# Reading a Helical Minibinder on a Metal-Sulfur Cluster Assembly Factor

The surface to be covered here is a patch of greasy side chains framed by loops, with exposed backbone along its edges and one acidic residue to the side. It belongs to a metal-sulfur cluster assembly factor from Bacteroidota, and the sequence used may be a single domain of that protein. The binder is a minibinder of 79 residues that lays two helices across the patch. Structures and outcomes alike are computed, not measured: a model predicts each complex, and the binding changes come from scoring those predictions.

Target sequence: MNIKTNSNEKCNYALQDLYHVDDPEIGLNIVDLGLLYEMYFDEVDNKLMCIMTLTTQFCPMGDAITTDTRASLAKSFPDWEVTVNLTFDPAWNFSMISPEGRTFLGR

Starting binder sequence: SEEEAARRILQALARLMLEIEQLINELMRLVRENAGSPDGPELARTLEELKREYEEVREIYHARRREYRRRRRARRAAQ

The predicted pose of the binder on its target:
Amino acid sequence: MNIKTNSNEKCNYALQDLYHVDDPEIGLNIVDLGLLYEMYFDEVDNKLMCIMTLTTQFCPMGDAITTDTRASLAKSFPDWEVTVNLTFDPAWNFSMISPEGRTFLGR
Amino acid sequence: SEEEAARRILQALARLMLEIEQLINELMRLVRENAGSPDGPELARTLEELKREYEEVREIYHARRREYRRRRRARRAAQ
Repeated sequence: MNIKTNSNEKCNYALQDLYHVDDPEIGLNIVDLGLLYEMYFDEVDNKLMCIMTLTTQFCPMGDAITTDTRASLAKSFPDWEVTVNLTFDPAWNFSMISPEGRTFLGR
Repeated sequence: SEEEAARRILQALARLMLEIEQLINELMRLVRENAGSPDGPELARTLEELKREYEEVREIYHARRREYRRRRRARRAAQ
């Protein structure tokens, strides 16, 4: 798992549903595409912060992808305050694609 | 098989789209770095042309993906 997190257990639980959130332009889920950078769980205040990226700053579907990501996390952690922040630092690159994602793309 | 060939074409188009996106990202950086230079206007024109070419590839990809998914659903329903 390449996602920076303070709880591997909660992060792995979140990923189960996040595998169903796709980048609609590519048709590959955001986990295998390597778009998730960080997940931080504040158990005192029940706040979840997810930091993610897109394959390009020029992404017409960026709002849809972040909205779907937030919805997935809210489903996995009901009654938590979920924030999804978009970053392009570091910039996404091909090395972030998982082995399963590379197989999906024919590599 | 016909399905396998169609799948491989879709895979190639998806990879092409990602490659074009990376070129767009690099060109956007160059446009910012060369704002106010004599090269700036040509870089901006090239960026807009590349975005148009990306949209063309994107349209081809999505049309083929819709057809591939429709044919696969029909074959599964027949089995």

On the target, I26, L33, W92, F94 and L105 form the greasy center. T55, T56, Q57 and F58 line one side, F104 to R107 another, and E25 supplies the negative charge.

Helix 1 of the binder does most of the covering. L18 sits in the middle, against I26, T55, W92, F94 and L105. Around it, Q11 and R15 hydrogen-bond to the target's backbone near F104 to G106, while E21 and N25 reach T55 and T56. Helix 2 adds R58, Y61 and H62 around E25 and I26. Each trial below changes the running best, which at first is the starting design, and a variant that scores better takes its place.

## Trial 1: M28R

Binder residue M28, late in helix 1, becomes arginine. M28R is predicted to weaken binding, so the running best stays as it is. The methionine makes only light contact with the target's Q57 and F58. The model gives no dependable pose for the arginine, so its new contacts can't be read. A likely reason is that a charged side chain suits the aromatic F58 less well than a greasy one.

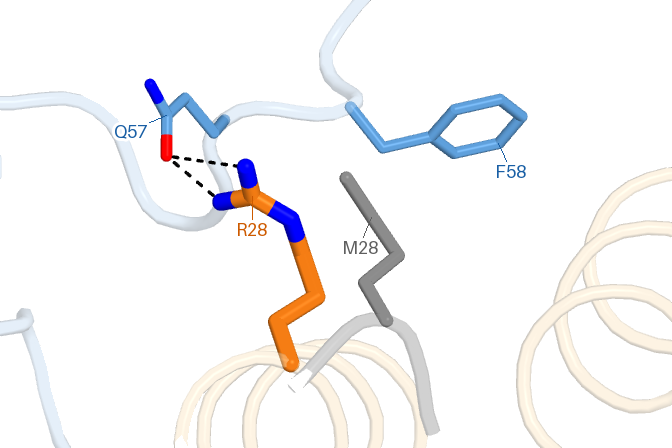
Binder mutation M28R beside target residues Q57 and F58, with the old side chain in gray, the new one in orange and the target in blue. Throughout, dashed lines are the polar contacts of just the one model drawn; a bond that most other predictions lack is treated as absent in the text.

## Trial 2: L18M

L18, the central residue of helix 1, becomes methionine. The variant is expected to be a weaker binder, and leucine is kept. L18 touches five target residues at once: I26, T55, W92, F94 and L105. Methionine is also greasy, so polarity can't be the explanation; perhaps its longer, unbranched shape fills this crowded spot less well. The variant's own pose is too uncertain to check.

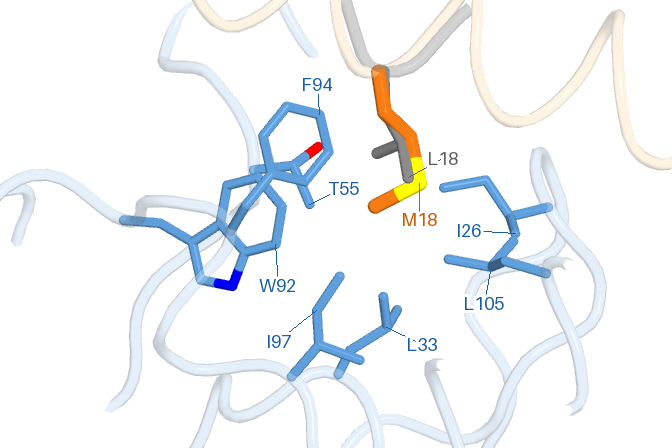
Binder mutation L18M among target residues I26, L33, T55, W92, F94, I97 and L105.

## Trial 3: E21M and N25K

Two neighbors along helix 1 change together: E21 to methionine and N25 to lysine. The pair is inferior by the computed score and is not carried forward. E21 hydrogen-bonds to T55 and rests on T56; N25 hydrogen-bonds to T56 and to the backbone of T55. Both mutations put those polar contacts at risk, which may explain the loss, but the trial can't divide the blame, and the new contacts are not reliably modelled.

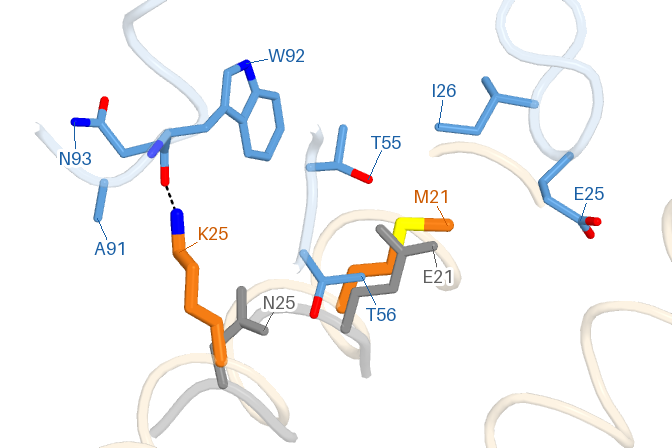
Binder mutations E21M and N25K near target residues E25, I26, T55, T56, A91, W92 and N93.

## Trial 4: N25H and R32I

N25 becomes histidine, and R32, further along helix 1, becomes isoleucine. Together they are predicted to impair binding, and the running best is unchanged. N25 brings its two hydrogen bonds at T55 and T56, whereas R32 only grazes Q57. The larger ring of histidine may not keep the bonds of the compact asparagine. That is a guess, because the variant's pose is unclear and R32I came along with it.

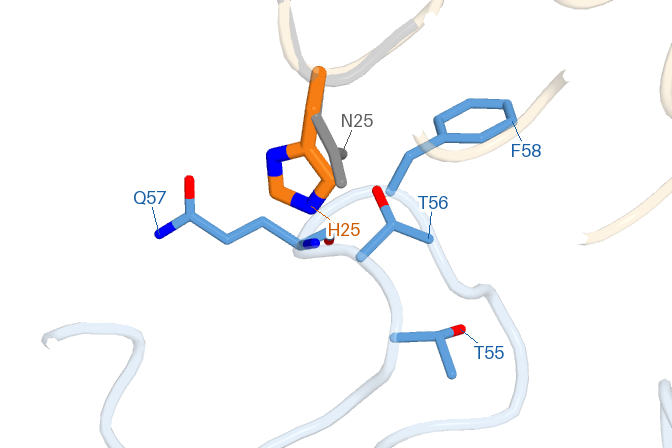
Binder mutation N25H near target residues T55, T56, Q57 and F58.

## Trial 5: Q22R

Q22, on the face of helix 1 that meets the target's F94, becomes arginine. The score puts this variant below the running best, which keeps its glutamine. Q22 lies against F94 with a neutral, polar side chain. Arginine is longer and carries a positive charge, and a plausible reading is that this edge of the greasy patch accommodates neither feature well. No trustworthy pose shows where the arginine goes.

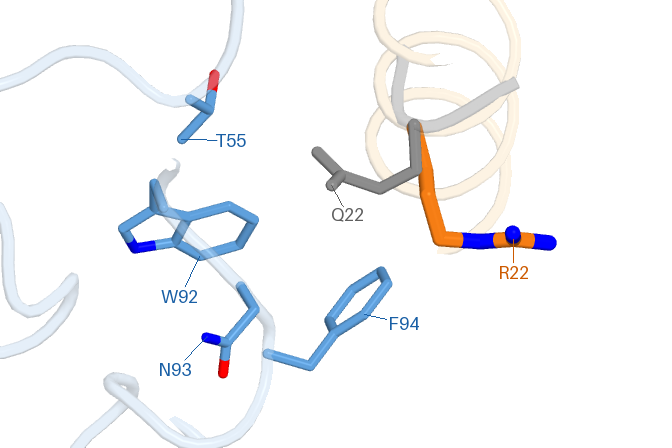
Binder mutation Q22R near target residues T55, W92, N93 and F94.

## Trial 6: L18A

The central L18 is tested again, this time as alanine. Binding is predicted to weaken, so leucine remains. Here the likely reason is simple: alanine is much smaller, and would leave part of the space between I26, T55, W92, F94 and L105 unfilled. The model doesn't settle on a pose for the variant, so the gap itself is inferred.

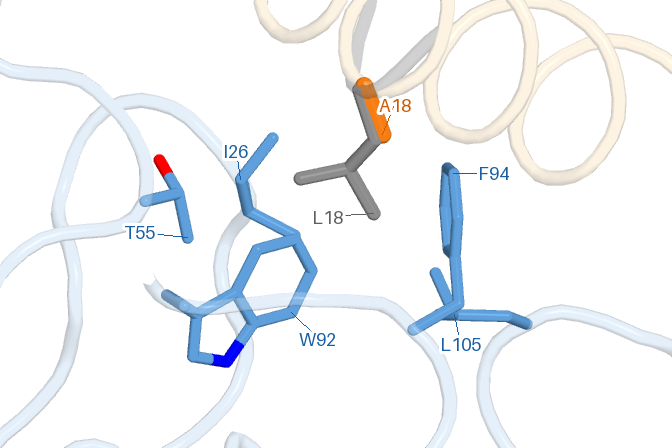
Binder mutation L18A, laid onto the earlier design's pose, with target residues I26, T55, W92, F94 and L105.

## Trial 7: Y61W

Y61 of helix 2 becomes tryptophan, exchanging one aromatic side chain for a bulkier one. The variant is expected to be an inferior binder and is set aside. The tyrosine does two jobs at I26: it lies against the side chain and hydrogen-bonds to the backbone. Tryptophan could still offer a greasy surface, but it lacks the tyrosine's hydroxyl and is larger, and either difference might account for the drop. Its contacts are not confidently predicted.

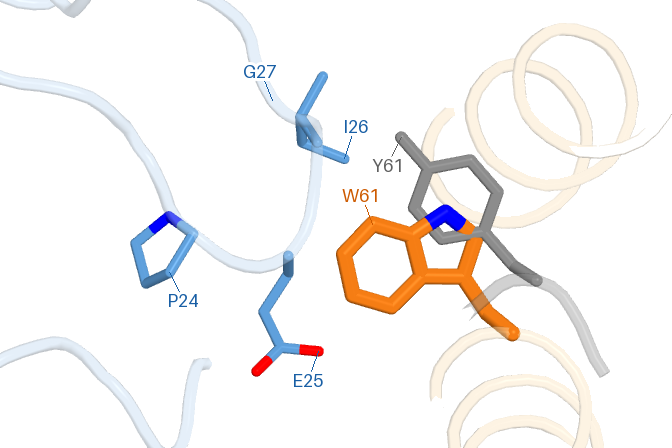
Binder mutation Y61W near target residues P24, E25, I26 and G27.

## Trial 8: Q11F

Q11, near the start of helix 1, becomes phenylalanine. This mutation is predicted to impair binding, and glutamine stays. Q11 hydrogen-bonds to the backbone of F104 and touches L105 and G106. Phenylalanine might seem at home near L105, yet its side chain can't form that hydrogen bond, which is the probable cost. Where the ring would settle is left open by the model.

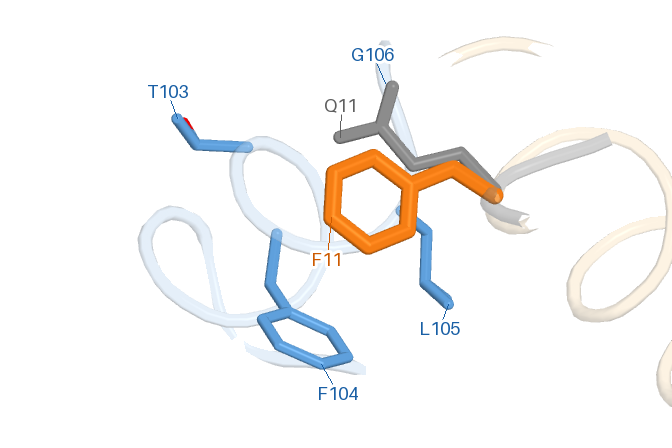
Binder mutation Q11F near target residues T103, F104, L105 and G106.

## Trial 9: A14Y and R65L

A14 of helix 1 becomes tyrosine, and R65 of helix 2 becomes leucine. The double variant is inferior by the score, so neither mutation is kept. Both original residues touch the target only lightly, A14 at I26 and L105, R65 at P24 and G27. Tyrosine is far bigger than alanine and may crowd the close approach of helix 1, but with R65 changed as well, and no reliable pose, the cause stays unresolved.

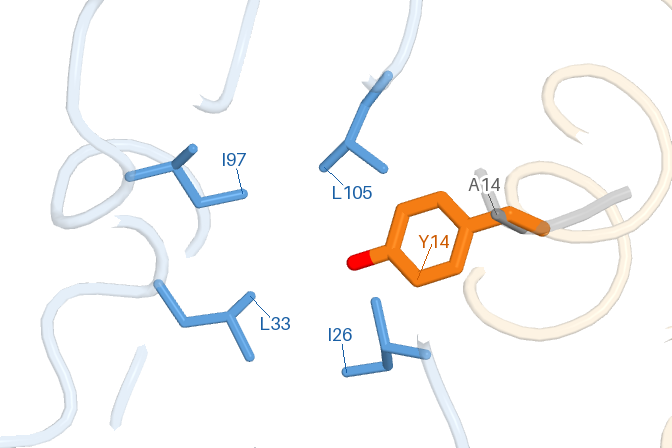
Binder mutation A14Y near target residues I26, L33, I97 and L105.

## Trial 10: R15Q and N25Q

Two hydrogen-bonding residues of helix 1 both become glutamine. The combination is predicted to weaken binding and is dropped. R15 bonds to the backbone of L105 and G106, despite lying close to the target's R107, which has the same charge. N25 bonds at T55 and T56. Glutamine is polar too, so a change in length is the likeliest common problem, though the trial can't say which position matters more, and the new contacts are uncertain.

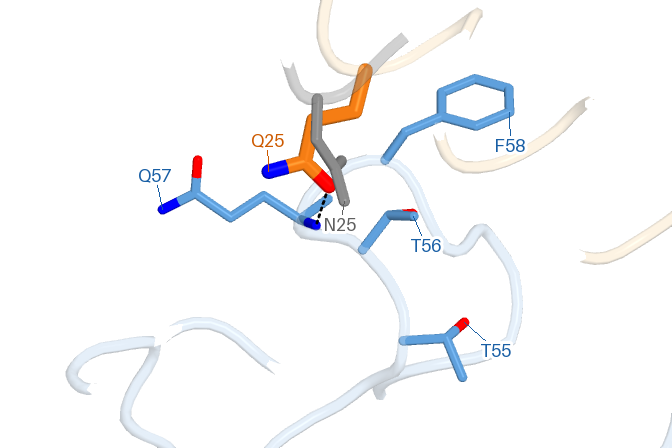
Binder mutation N25Q near target residues T55, T56, Q57 and F58.

## Trial 11: R32N

R32 is changed alone, to asparagine. The variant scores about level with the running best, which therefore stays in place. The arginine has only a slight contact with Q57, and the asparagine has no lasting contact with the target at all. With so little to lose, a near-neutral result is what one would expect at the rim of the interface.

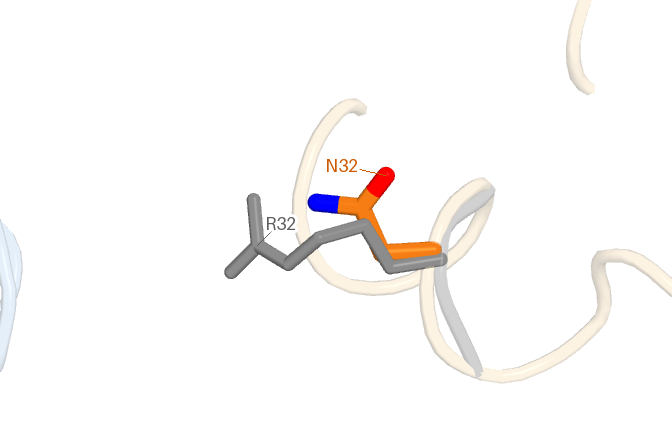
Binder mutation R32N, with the old binder laid onto the new pose and no target residue close enough to be drawn.

## Trial 12: L18Q and E19Q

L18 becomes glutamine, and so does its neighbor E19. The pair is expected to make a weaker binder, and the running best holds. L18 fills the greasy center, while E19 touches only F94. A polar side chain among I26, W92, F94 and L105 is a reasonable suspect, in line with the other changes tried at L18. Still, E19Q was not tested alone, and the pose is not dependable.

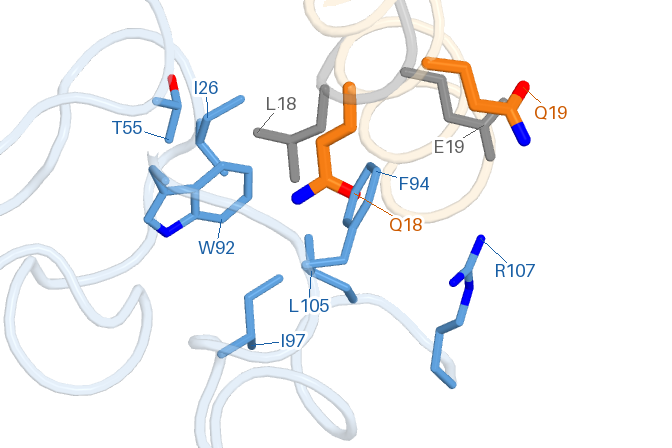
Binder mutations L18Q and E19Q, laid onto the earlier design's pose, with target residues I26, T55, W92, F94, I97, L105 and R107.

## Trial 13: R15P and R58Y

R15 of helix 1 becomes proline, and R58 of helix 2 becomes tyrosine. Binding is predicted to be impaired, and both arginines stay. Proline can't make R15's hydrogen bonds to the backbone of L105 and G106, and it tends to disrupt helices. Tyrosine, being uncharged, can't replace R58's salt bridge with E25. Either loss could be enough; the model neither separates them nor gives a clear pose.

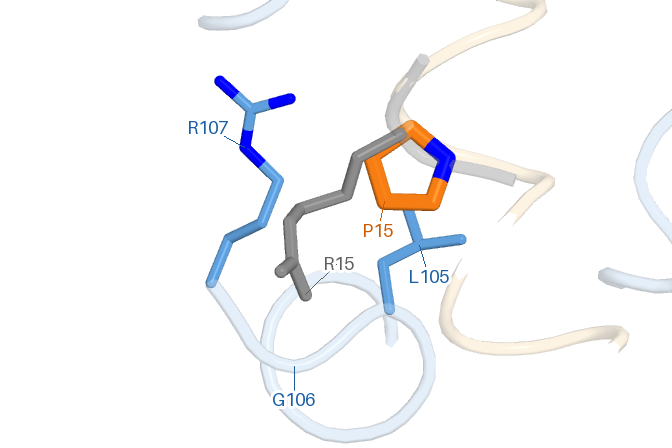
Binder mutation R15P near target residues L105, G106 and R107.

## Trial 14: E21L

E21 becomes leucine, with nothing else changed. The variant is superior by the score and becomes the new running best, so L21 is carried forward. This happens although the hydrogen bond to T55 disappears; the leucine keeps contact with T56, and nearby N25 gains a hydrogen bond to the backbone of W92. L18 loses its contact with T55, and N25 its contact with T56. The listed contacts alone don't explain the gain, but removing a charge that had no oppositely charged partner here may help.

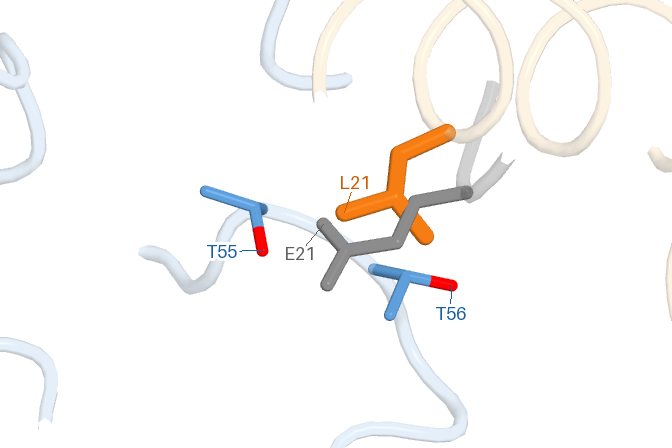
Binder mutation E21L near target residues T55 and T56.

## Trial 15: R15E

On the design carrying L21, R15 becomes glutamate. The predicted loss of binding is large, and arginine is retained. In this running best, R15 hydrogen-bonds to the backbone of L105 and touches L105 and R107. Glutamate should, by charge alone, suit R107 better, so attraction to that residue evidently doesn't decide the matter. Losing the arginine's reach and its backbone bond is the more likely cause, though the new pose is unsettled.

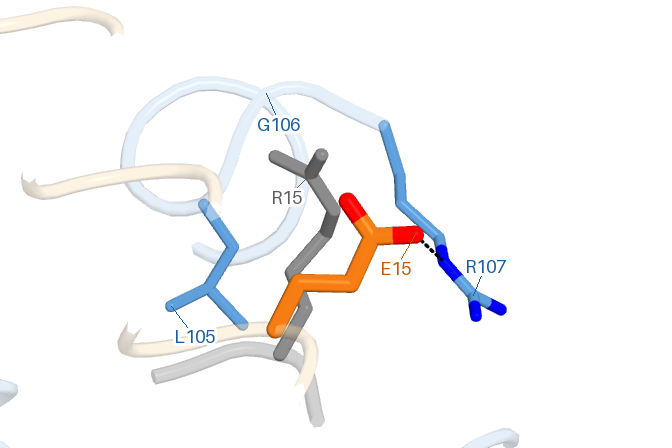
Binder mutation R15E near target residues L105, G106 and R107.

## Trial 16: M28E and R65L

M28 becomes glutamate and R65 becomes leucine. The pair is expected to be a much weaker binder, and the design with L21 remains the running best. M28 now rests on both Q57 and F58, while R65 has a slight contact with P24. A negative charge beside F58 is a likely liability, and R65L also removes a positive charge from the neighborhood of E25. Their shares can't be separated, and the variant's contacts are unclear.

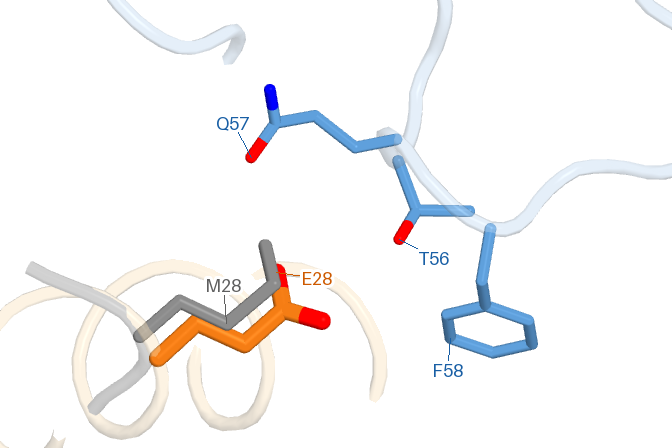
Binder mutation M28E near target residues T56, Q57 and F58.

## Trial 17: L21S and Q22S

The recently introduced L21 becomes serine, and so does Q22 beside it. Together they are predicted to strengthen binding by a large margin, giving a new running best with S21 and S22. S21 now touches T55 where L21 touched T56. S22 keeps Q22's hydrogen bond to the backbone of F94 and its contact with N93, and adds contact with the F94 side chain. L18 regains T55, R15 moves from L105 to F94 while keeping its backbone bond, and Y61 bonds to the backbone of E25. M17 loses I26 and M28 loses Q57. Small side chains may let helix 1 fit more closely, but the credit belongs to the pair.

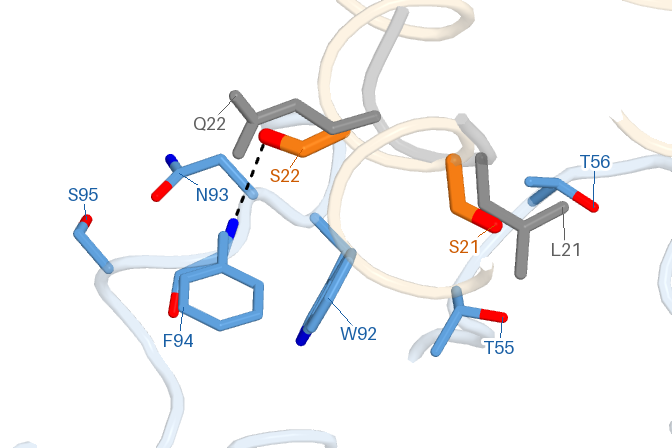
Binder mutations L21S and Q22S near target residues T55, T56, W92, N93, F94 and S95.

## The overall best

The design from the last trial is the best of all, and is predicted to bind far more strongly than the starting one. It differs from the start at two positions, E21S and Q22S.

Final binder sequence: SEEEAARRILQALARLMLEISSLINELMRLVRENAGSPDGPELARTLEELKREYEEVREIYHARRREYRRRRRARRAAQ

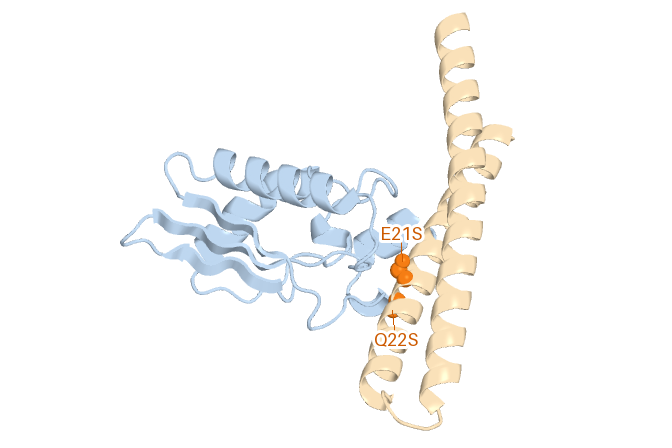
The whole final complex, with the target in pale blue, the binder in pale orange and the changed side chains S21 and S22 as orange spheres.

## What this target wants from a binder

At the center, the predictions favor leucine at binder position 18, enclosed by the target's I26, L33, T55, W92, F94 and L105. Methionine and alanine each score worse alone, and glutamine does so alongside E19Q. The lesson is to fill this pocket with a greasy side chain of the right shape, and not to assume that any greasy residue will do.

Around that center, the target's exposed backbone asks for polar side chains of suitable length. Q11 serves F104, and phenylalanine there is predicted to be worse. R15 serves L105, and glutamate is much worse; glutamine and proline also fail, but only in company. N25 serves T55 and W92, and its replacements by lysine, histidine and glutamine all lose, though always with a second mutation present.

Positions 21 and 22 favor small, neutral side chains. Serine at both gives the largest predicted gain, leucine at 21 helps by itself, and arginine at 22 is best avoided. How much each serine contributes is unknown.

On helix 2, positive charge near E25 looks useful: R58 forms a salt bridge, and R65 in the final model bonds to the backbone of P24. Neither was tested alone, so this advice is tentative. Y61 is better supported, since tryptophan there scores worse. At position 28, a greasy side chain suits F58; arginine is predicted to weaken binding, and glutamate fared badly alongside R65L. Position 32, at the rim, tolerates asparagine and seems to matter little.